# Substitutions in a minibinder against a HIT domain-containing protein

The starting design was a 71-residue minibinder with two helices, both lying against its target, a HIT domain-containing protein. All structures and binding effects here were computed rather than measured, and may be mistaken.

Target sequence: MNYDDSNPFAKILRGELPCIKVAESDAALAFMDLMPQADGHLLVVPKEAAVEIFELSDASTVACMRMTQKLAIAVRAALRPDGVFIGQFNGAAAGQTVPHVHFHVIPRWEGQPLRMHAREVADAATLEALAARIRNHWRAPADGANAEDDATGHAP

Starting binder sequence: SRLSFTEEEREALEELFRMFEKYYDKYEALEEAGDGSEDNEEEMEEALRMYQKYINRFYELYYKLLLRKAQ

Backbone model:
Amino acid sequence: MNYDDSNPFAKILRGELPCIKVAESDAALAFMDLMPQADGHLLVVPKEAAVEIFELSDASTVACMRMTQKLAIAVRAALRPDGVFIGQFNGAAAGQTVPHVHFHVIPRWEGQPLRMHAREVADAATLEALAARIRNHWRAPADGANAEDDATGHAP
Amino acid sequence: SRLSFTEEEREALEELFRMFEKYYDKYEALEEAGDGSEDNEEEMEEALRMYQKYINRFYELYYKLLLRKAQ
């Protein structure tokens, strides 16, 4: 499957489009979904160009899943949902809409089905406020270069 | 607010998303009914191109409007 780098996530990763960022690591970027199924719906994308998970390297897969787990924990702490759906879709038949691997973290409340029922654009102000709440609970995964081992201060 | 879309801007964004949904649903229906024929595959490819076009336009317009408001 050929990667088309004109997709919106590729443009976000190159800095050609902004995003409402929640977290970033060397291998992955997380940002708010613009047509959310629920408050706090966010996406985790590898920086590696891959359409589907079958083409994604093991290292990027691990990095994405570690970030996804930590963000699901942050979403639970920040928003107190009844549950959290984590999903990744490959191909249109499974629900993939953008041809760049992305992992969904979707908070769920009782009485709301997993499918999108409201097809409304989220205001950026609402998404920024939710992102700020989630960032307050985010902690970057340890990935081999232990930040605690190296206490070299770095002025911001 | 400067970060809120006007009703006209919201309608434009939602129209792009509705067009995306139309062709996404068409692609999904063609794939489910798929008989492997050349005509079916050609229709699927067109529907795929169309829904990707509209989701791309949606993302681009969303952030274009947001950046304009941030000035």
């Amino acid at each position: 499957m050929n990667y088309d780098d004109s997709n919106p996530f590729a443009k976000i990763l190159r800095g050609e489009l902004p995003c409402i960022k929640v977290a970033e690591s060397d291998a992955a970027l997380a940002f708010m979904d613009l047509m959310p199924q629920a408050d706090g719906h966010l996406l985790v994308v590898p920086k590696e160009a891959a359409v589907e998970i079958f083409e994604l390297s093991d290292a990027s897969t691990v990095a994405c899943m570690r970030m996804t787990q930590k963000l699901a924990i942050a979403v639970r702490a920040a928003l107190r949902p009844d549950g959290v759906f984590i999903g990744q879709f490959n191909g249109a038949a499974a629900g993939q809409t953008v041809p760049h691997v992305h992992f969904h973290v979707i908070p769920r409340w009782e009485g709301q089905p997993l499918r999108m029922h409201a097809r409304e654009v989220a205001d950026a102000a609402t998404l920024e406020a939710l992102a700020a709440r989630i960032r307050n609970h985010w902690r970057a995964p340890a990935d081999g270069a232990n930040a605690e081992d190296d206490a070299t201060g770095h002025a911001p | 607010s400067r970060l809120s879309f006007t009703e006209e801007e919201r309608e434009a964004l939602e129209e792009l998303f509705r067009m995306f949904e139309k062709y996404y649903d068409k692609y999904e229906a063609l794939e489910e009914a798929g008989d492997g024929s050349e005509d079916n595959e050609e229709e699927m490819e067109e529907a795929l191109r169309m829904y990707q076009k509209y989701i791309n336009r949606f993302y681009e317009l969303y952030y274009k409007l947001l950046l304009r408001k941030a000035q």

The binder's first helix ran along mostly loop residues of the target, from V121 and D123 past M35 and T97 to A92 and A93. Its second helix presented F58, Y59, Y62 and Y63 around target L34, with E60 forming a salt bridge to target K11. Each round was compared with the template, the best design up to that point, and substitutions were carried forward only if they improved on it. Substitutions always refer to the binder.

Round 1. F17Y, in the first helix, was predicted to be tolerated, with essentially no change. The phenylalanine had rested against target M35 and R119, and the tyrosine kept only M35. Elsewhere, binder N56 gained a hydrogen bond to the backbone of target S6. The site seemed to accept a ring with or without a hydroxyl, and the template stayed as it was.

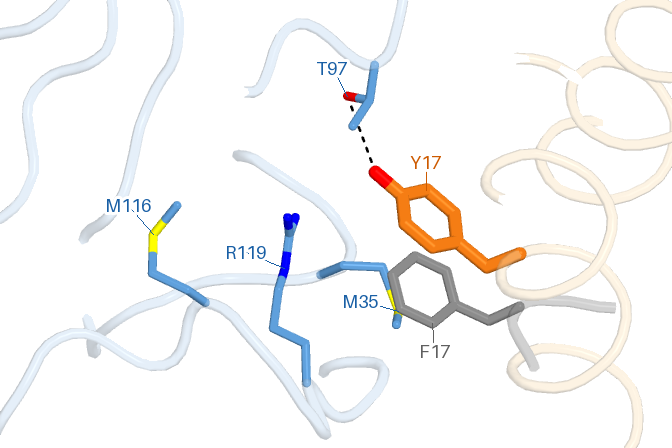
F17Y near target M35, T97 and R119, with the old side chain in gray, the new one in orange and target residues in blue. Throughout, dashed lines are the polar contacts of just the one model drawn; a bond that most other predictions lack is treated as absent in the text.

Round 2. I55Y and Y59L, both in the second helix, were expected to hurt. Y55 reached target M35 and T97, where isoleucine had only grazed T97, but L59 kept just P8 of the target patch formed by P8, F9 and L34. The binder also moved: L48 and Q52 gained contacts, while F20 and Y24 left target T97 and Y27 left target A92. Either added bulk at 55 or the lost ring at 59 could have unseated it.

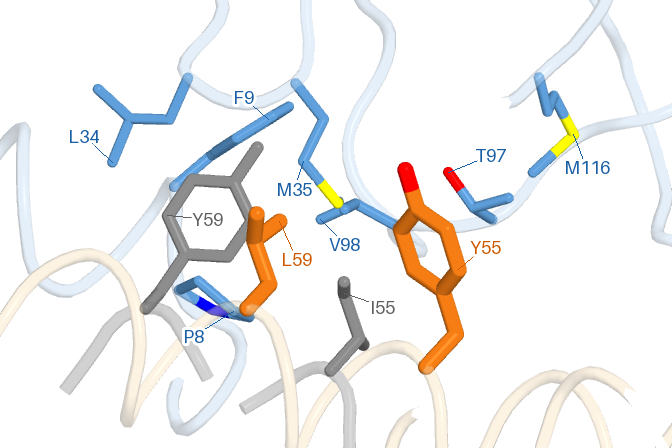
I55Y and Y59L near target P8, F9, L34, M35 and T97.

Round 3. With Y27P and Y62R, computed binding fell steeply, and the binder could no longer be placed reliably. Y27 had touched target A92 from the first helix, which a proline would tend to distort. Y62, in the second helix, had lain against target L34 and V121 while hydrogen bonding to the backbone of A122 and A124. Either change might have been enough.

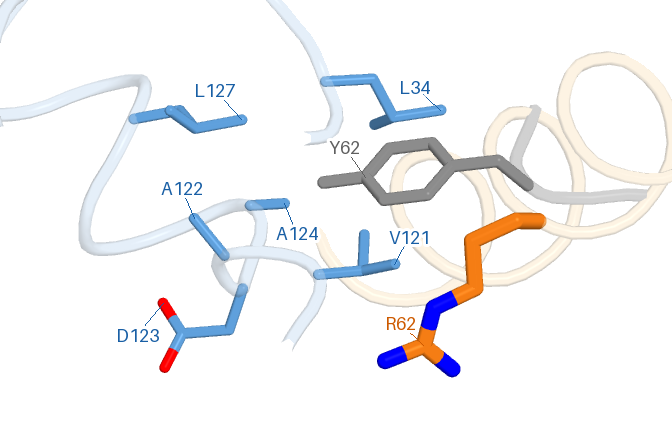
Y62R near target L34, V121, A122 and A124.

Round 4. Y24T and Y62M were predicted to be severely damaging, leaving no dependable model of the complex. Threonine is much shorter than the first-helix tyrosine that had reached target T97. Methionine kept position 62 hydrophobic, but had neither a ring nor a hydroxyl to offer the target backbone. The two effects could not be separated.

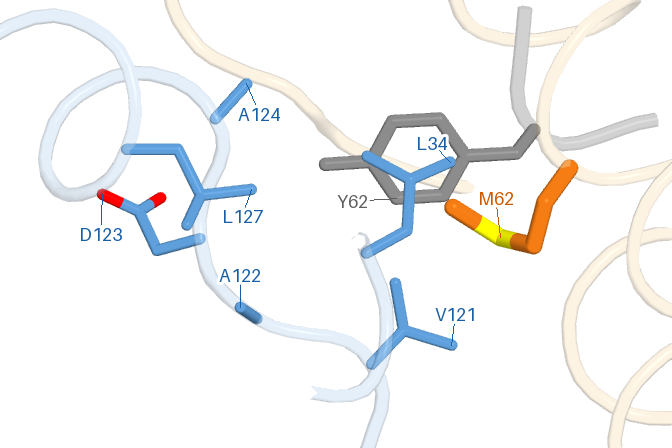
Y62M near target L34, V121, A122 and A124.

Round 5. F5D with E60R was expected to hurt badly, and the binder's position became uncertain. F5, in the N-terminal loop, had only brushed target A122, D123 and A124, while E60 had paired with target K11. Both substitutions could have brought like charges together, aspartate near target D123 and arginine near target K11.

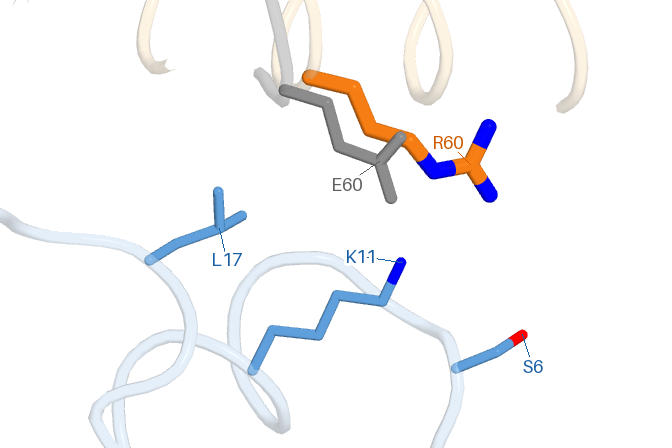
E60R near target S6, K11 and L17.

Round 6. Computed binding went down with Y27I. The tyrosine had reached target A92, whereas isoleucine made no lasting contact with the target. A shorter, β-branched side chain probably could not span the gap at this edge of the interface, so hydrophobicity alone was not enough.

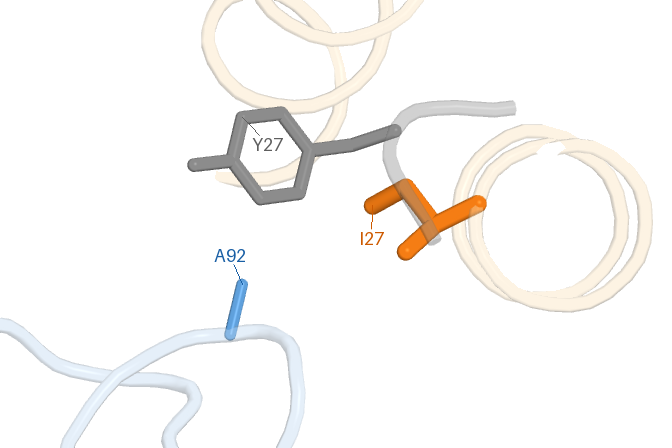
Y27I near target A92.

Round 7. R10T and E60W were predicted to be highly damaging, and no clear binding mode emerged. From the first helix, R10 had made a salt bridge with target D123 and a hydrogen bond to the backbone of V121. Threonine was probably too short for either, and tryptophan could not replace the charge pairing of E60 with target K11. Which loss mattered more was unresolved.

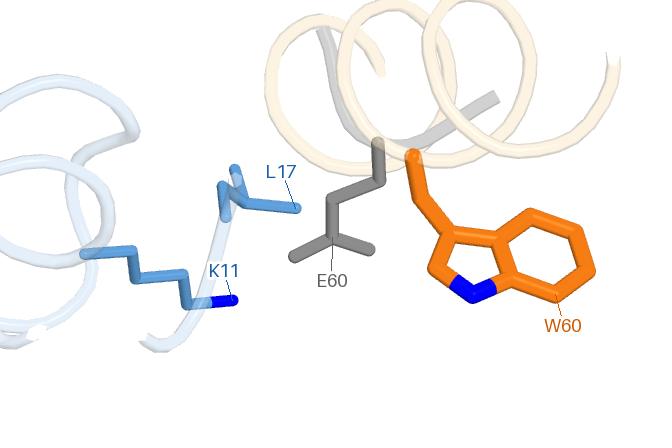
E60W near target K11 and L17.

Round 8. L13Y, in the first helix, left computed binding about level. The tyrosine lay against target V121 just as leucine had, suggesting room for a ring but no reward for it. In the second helix, Y63 picked up target I12 and L66 picked up target I20, while L67 let go of target P18. The leucine was retained at 13.

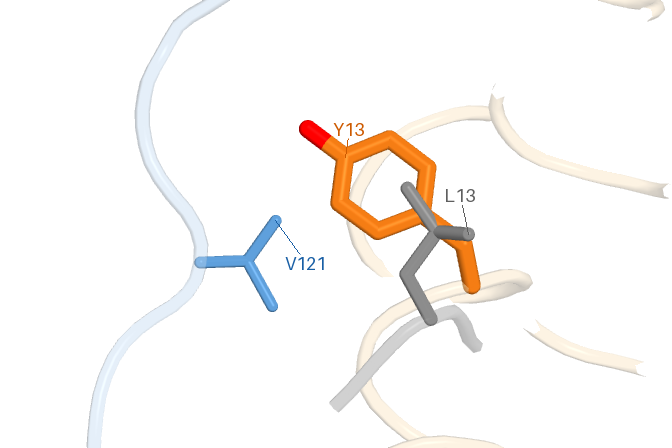
L13Y near target V121.

Round 9. E21D in the first helix and N56I in the second were expected to hurt. The shorter acid traded a faint contact with target R119 for an equally faint one with H117. I56 settled against target P8, which asparagine had only skimmed. However, binder Y24 lost target T97 and binder E31 lost target A93, and those losses may have outweighed the local gain.

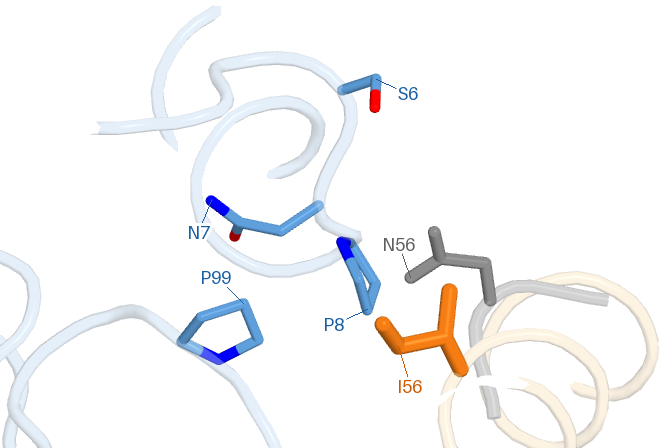
N56I near target S6, N7 and P8.

Round 10. Computed binding dropped sharply with Q52W and Y63V, both in the second helix, and the complex could not be modelled with confidence. Q52 had been only just within reach of target P99, and a rigid indole may not have fitted there. Y63 had covered target P18, C19 and L34, a surface probably too broad for valine.

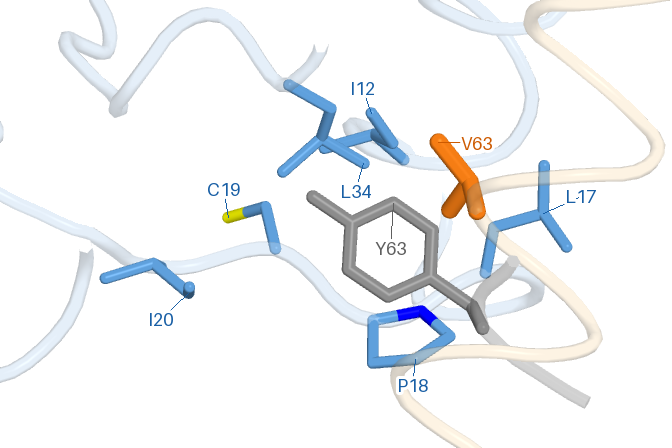
Y63V near target P18, C19 and L34.

Round 11. F17E and L66F were predicted to be very damaging, with no trustworthy placement of the binder. Glutamate put a charge where a ring had met target M35 and R119, and any attraction to that arginine evidently did not rescue the pair. Phenylalanine may also have crowded the second-helix site where L66 had touched target A124.

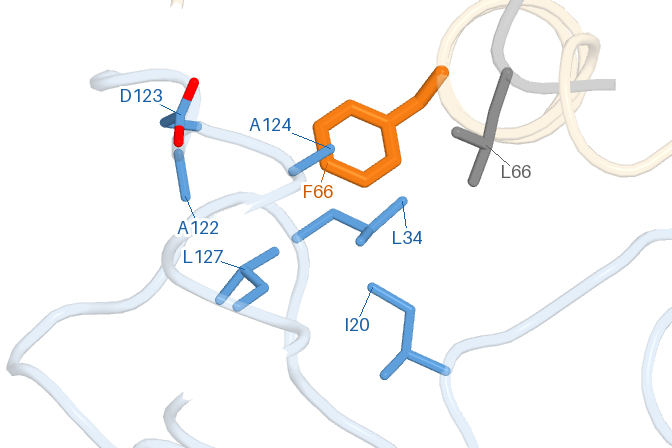
L66F near target I20, L34 and A124.

Round 12. F5W with F17S was expected to hurt greatly, and again the binder found no settled position. Serine removed the ring that had lain against target M35, while tryptophan enlarged a loop residue beside target D123. Together with rounds 1 and 11, this suggested that position 17 needed an aromatic, although both nonaromatic replacements came with a second substitution.

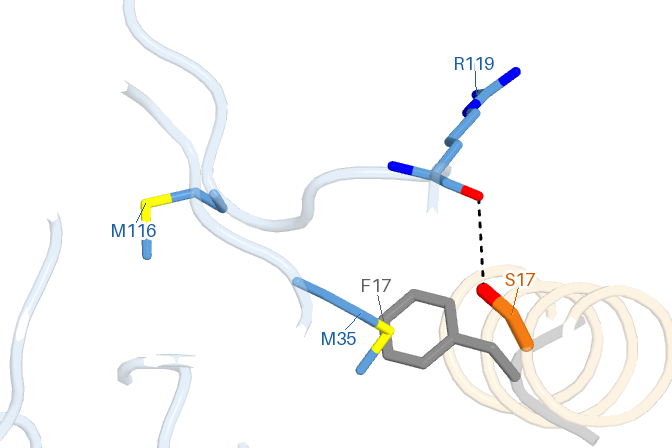
F17S near target M35, M116 and R119.

Round 13. R10M and Q52R were predicted to be advantageous. Methionine gave up the arginine's salt bridge and hydrogen bond for nonpolar contact with target V121, and R52 lay more fully against target P99 than glutamine had. Binder F5 gained a backbone hydrogen bond to target D123 and contact with A124, and binder E60 reached target L17. The salt bridge at 10 was thus dispensable in this pairing, though neither substitution could be credited alone. Both entered the template.

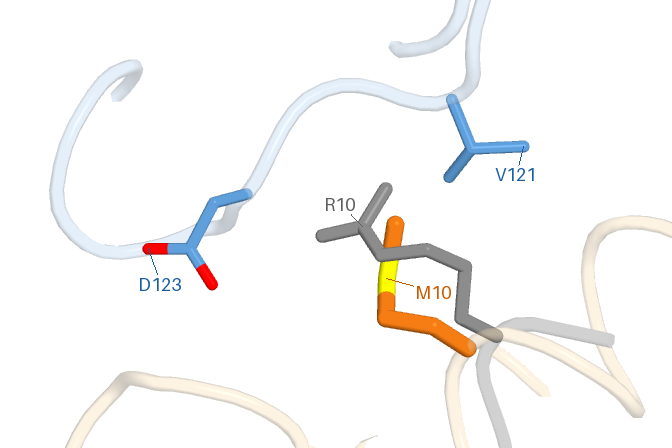
R10M near target V121 and D123.

Round 14. Y63M sent computed binding down. Methionine kept the tyrosine's contacts with target P18, C19 and L34 and added L17, while binder L66 gained target I20. The contacts therefore did not explain the decline. Since valine had also fared poorly here, in a pair, a flat ring may simply have suited this surface better.

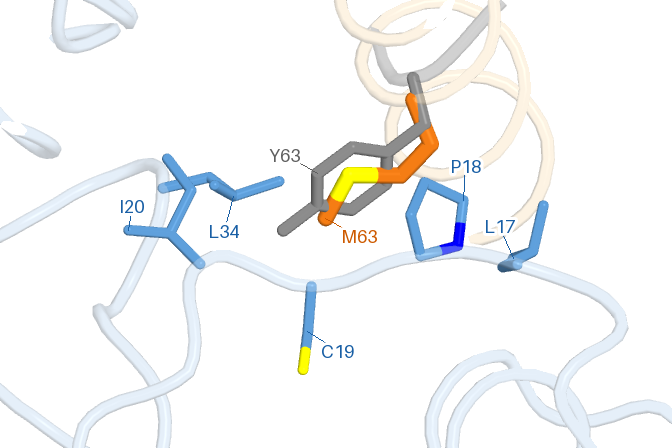
Y63M near target L17, P18, C19 and L34.

Round 15. E14L and L67K were expected to help. In the first helix, leucine made firm contact with target V121, which glutamate had only grazed in this template. Near the end of the second helix, lysine gave up the leucine's contact with target P18 and found no regular partner. Binder F5 also closed against target D123. Better hydrophobic cover of the valine was a plausible but unisolated cause, and both substitutions were carried forward.

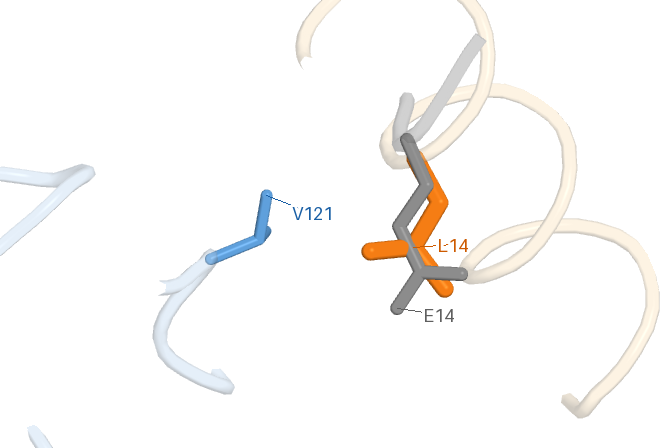
E14L near target V121.

Round 16. Y62H was predicted to be severely damaging, and the binder lost any well-defined position. The tyrosine had rested on target L34 and A124 and hydrogen bonded to the backbone of A122 and A124. Histidine is also aromatic and can hydrogen bond, but is shorter and more polar. In line with the arginine and methionine variants, this lone substitution implied that the site needed tyrosine's combination of ring and far-reaching hydroxyl.

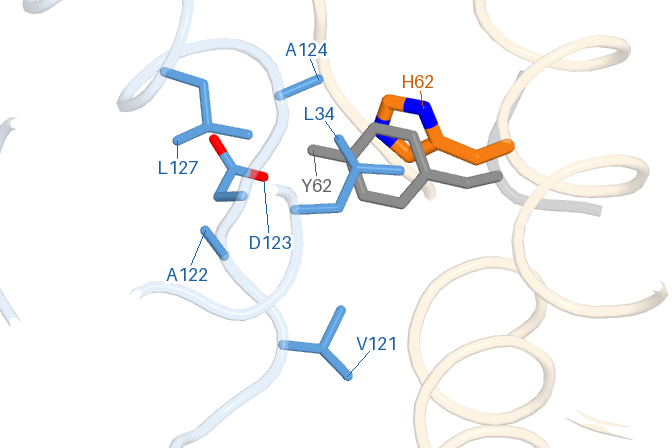
Y62H near target L34, A122 and A124.

Round 17. L3R with E31Q was predicted to be tolerated, with no clear gain. In the N-terminal loop, arginine lost the leucine's contacts with target A124, A125 and E128, forming no persistent salt bridge to that glutamate. In the first helix, Q31 stayed against target A93 and added a hydrogen bond to its backbone. The effects may have cancelled or both been small, and neither substitution was kept.

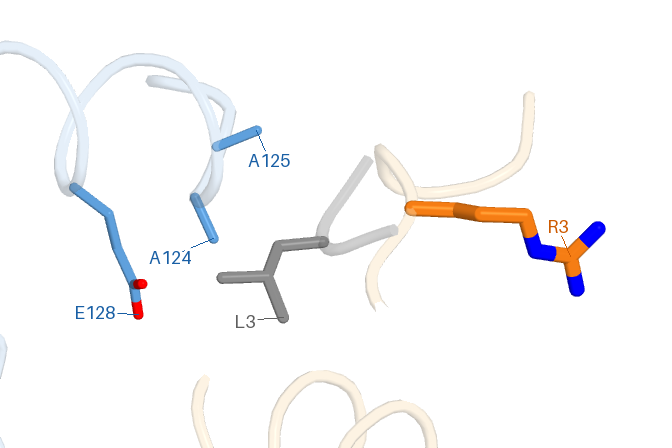
L3R near target A124, A125 and E128.

Round 18. Computed binding went up with L48I, in the second helix. Leucine had made only glancing contact with target A92, whereas isoleucine sat against it, and binder Y27 gained a hydrogen bond to the backbone of target A93. The two side chains are isomers, so the benefit probably came from shape, with branching nearer the backbone seating this end more snugly. This became the template.

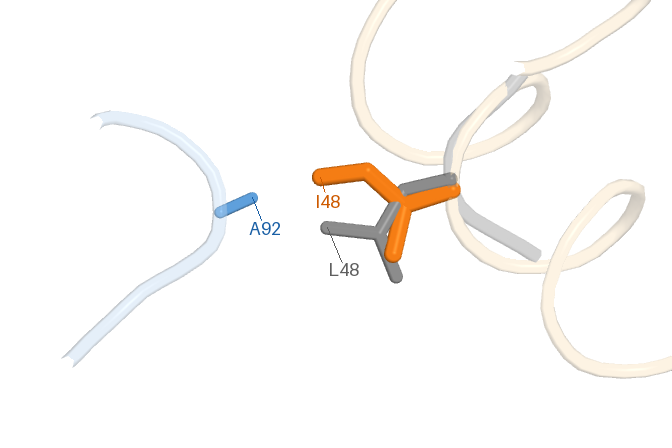
L48I near target A92.

Round 19. I48L and N56L were expected to hurt. The restored leucine still touched target A92, and L56 met target P8 and K11, but binder E60 lost target L17. Undoing the previous gain could by itself have explained the decline, so the effect of N56L remained uncertain. The template was unchanged.

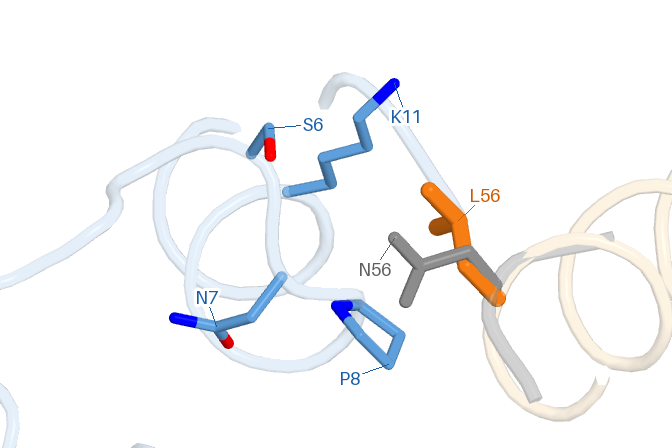
N56L near target S6, N7, P8 and K11.

The best design overall came from round 18 and carried R10M, E14L, L48I, Q52R and L67K. Its computed binding was far better than that of the starting design, and its interface was predicted with confidence.

Final binder sequence: SRLSFTEEEMEALLELFRMFEKYYDKYEALEEAGDGSEDNEEEMEEAIRMYRKYINRFYELYYKLLKRKAQ

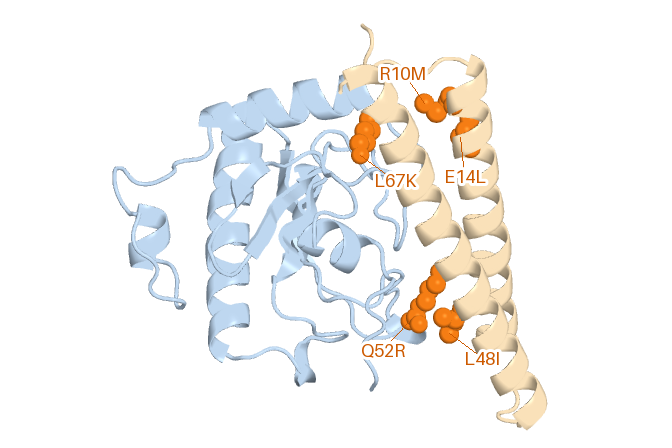
The final complex, with the target in pale blue, the binder in pale orange and the side chains that differ from the start as orange spheres.

For this target, the predictions favored an aromatic core around target L34 and M35, supplied by binder F17, F58, Y59, Y62 and Y63. The strongest case was for tyrosine at 62, which joined nonpolar contact to hydrogen bonds with the target backbone at A122 and A124. Position 63 preferred tyrosine to methionine, and 17 accepted phenylalanine or tyrosine. F58 was never varied, and Y59 only in a pair.

Around that core, the predictions favored hydrophobic cover for target V121 from binder M10, L13 and L14, and Y27 and I48 against target A92. The best design also kept F20 and Y24 against target T97, R52 against target P99 and an acid at 60 opposite target K11, although support for these came only from contacts or paired substitutions.

The predictions argued against shortening or removing the interface aromatics and, less certainly, against replacing E60 or putting an aliphatic side chain at 56. They also cautioned against chasing extra contacts, since several substitutions touched more of the target while computed binding went down.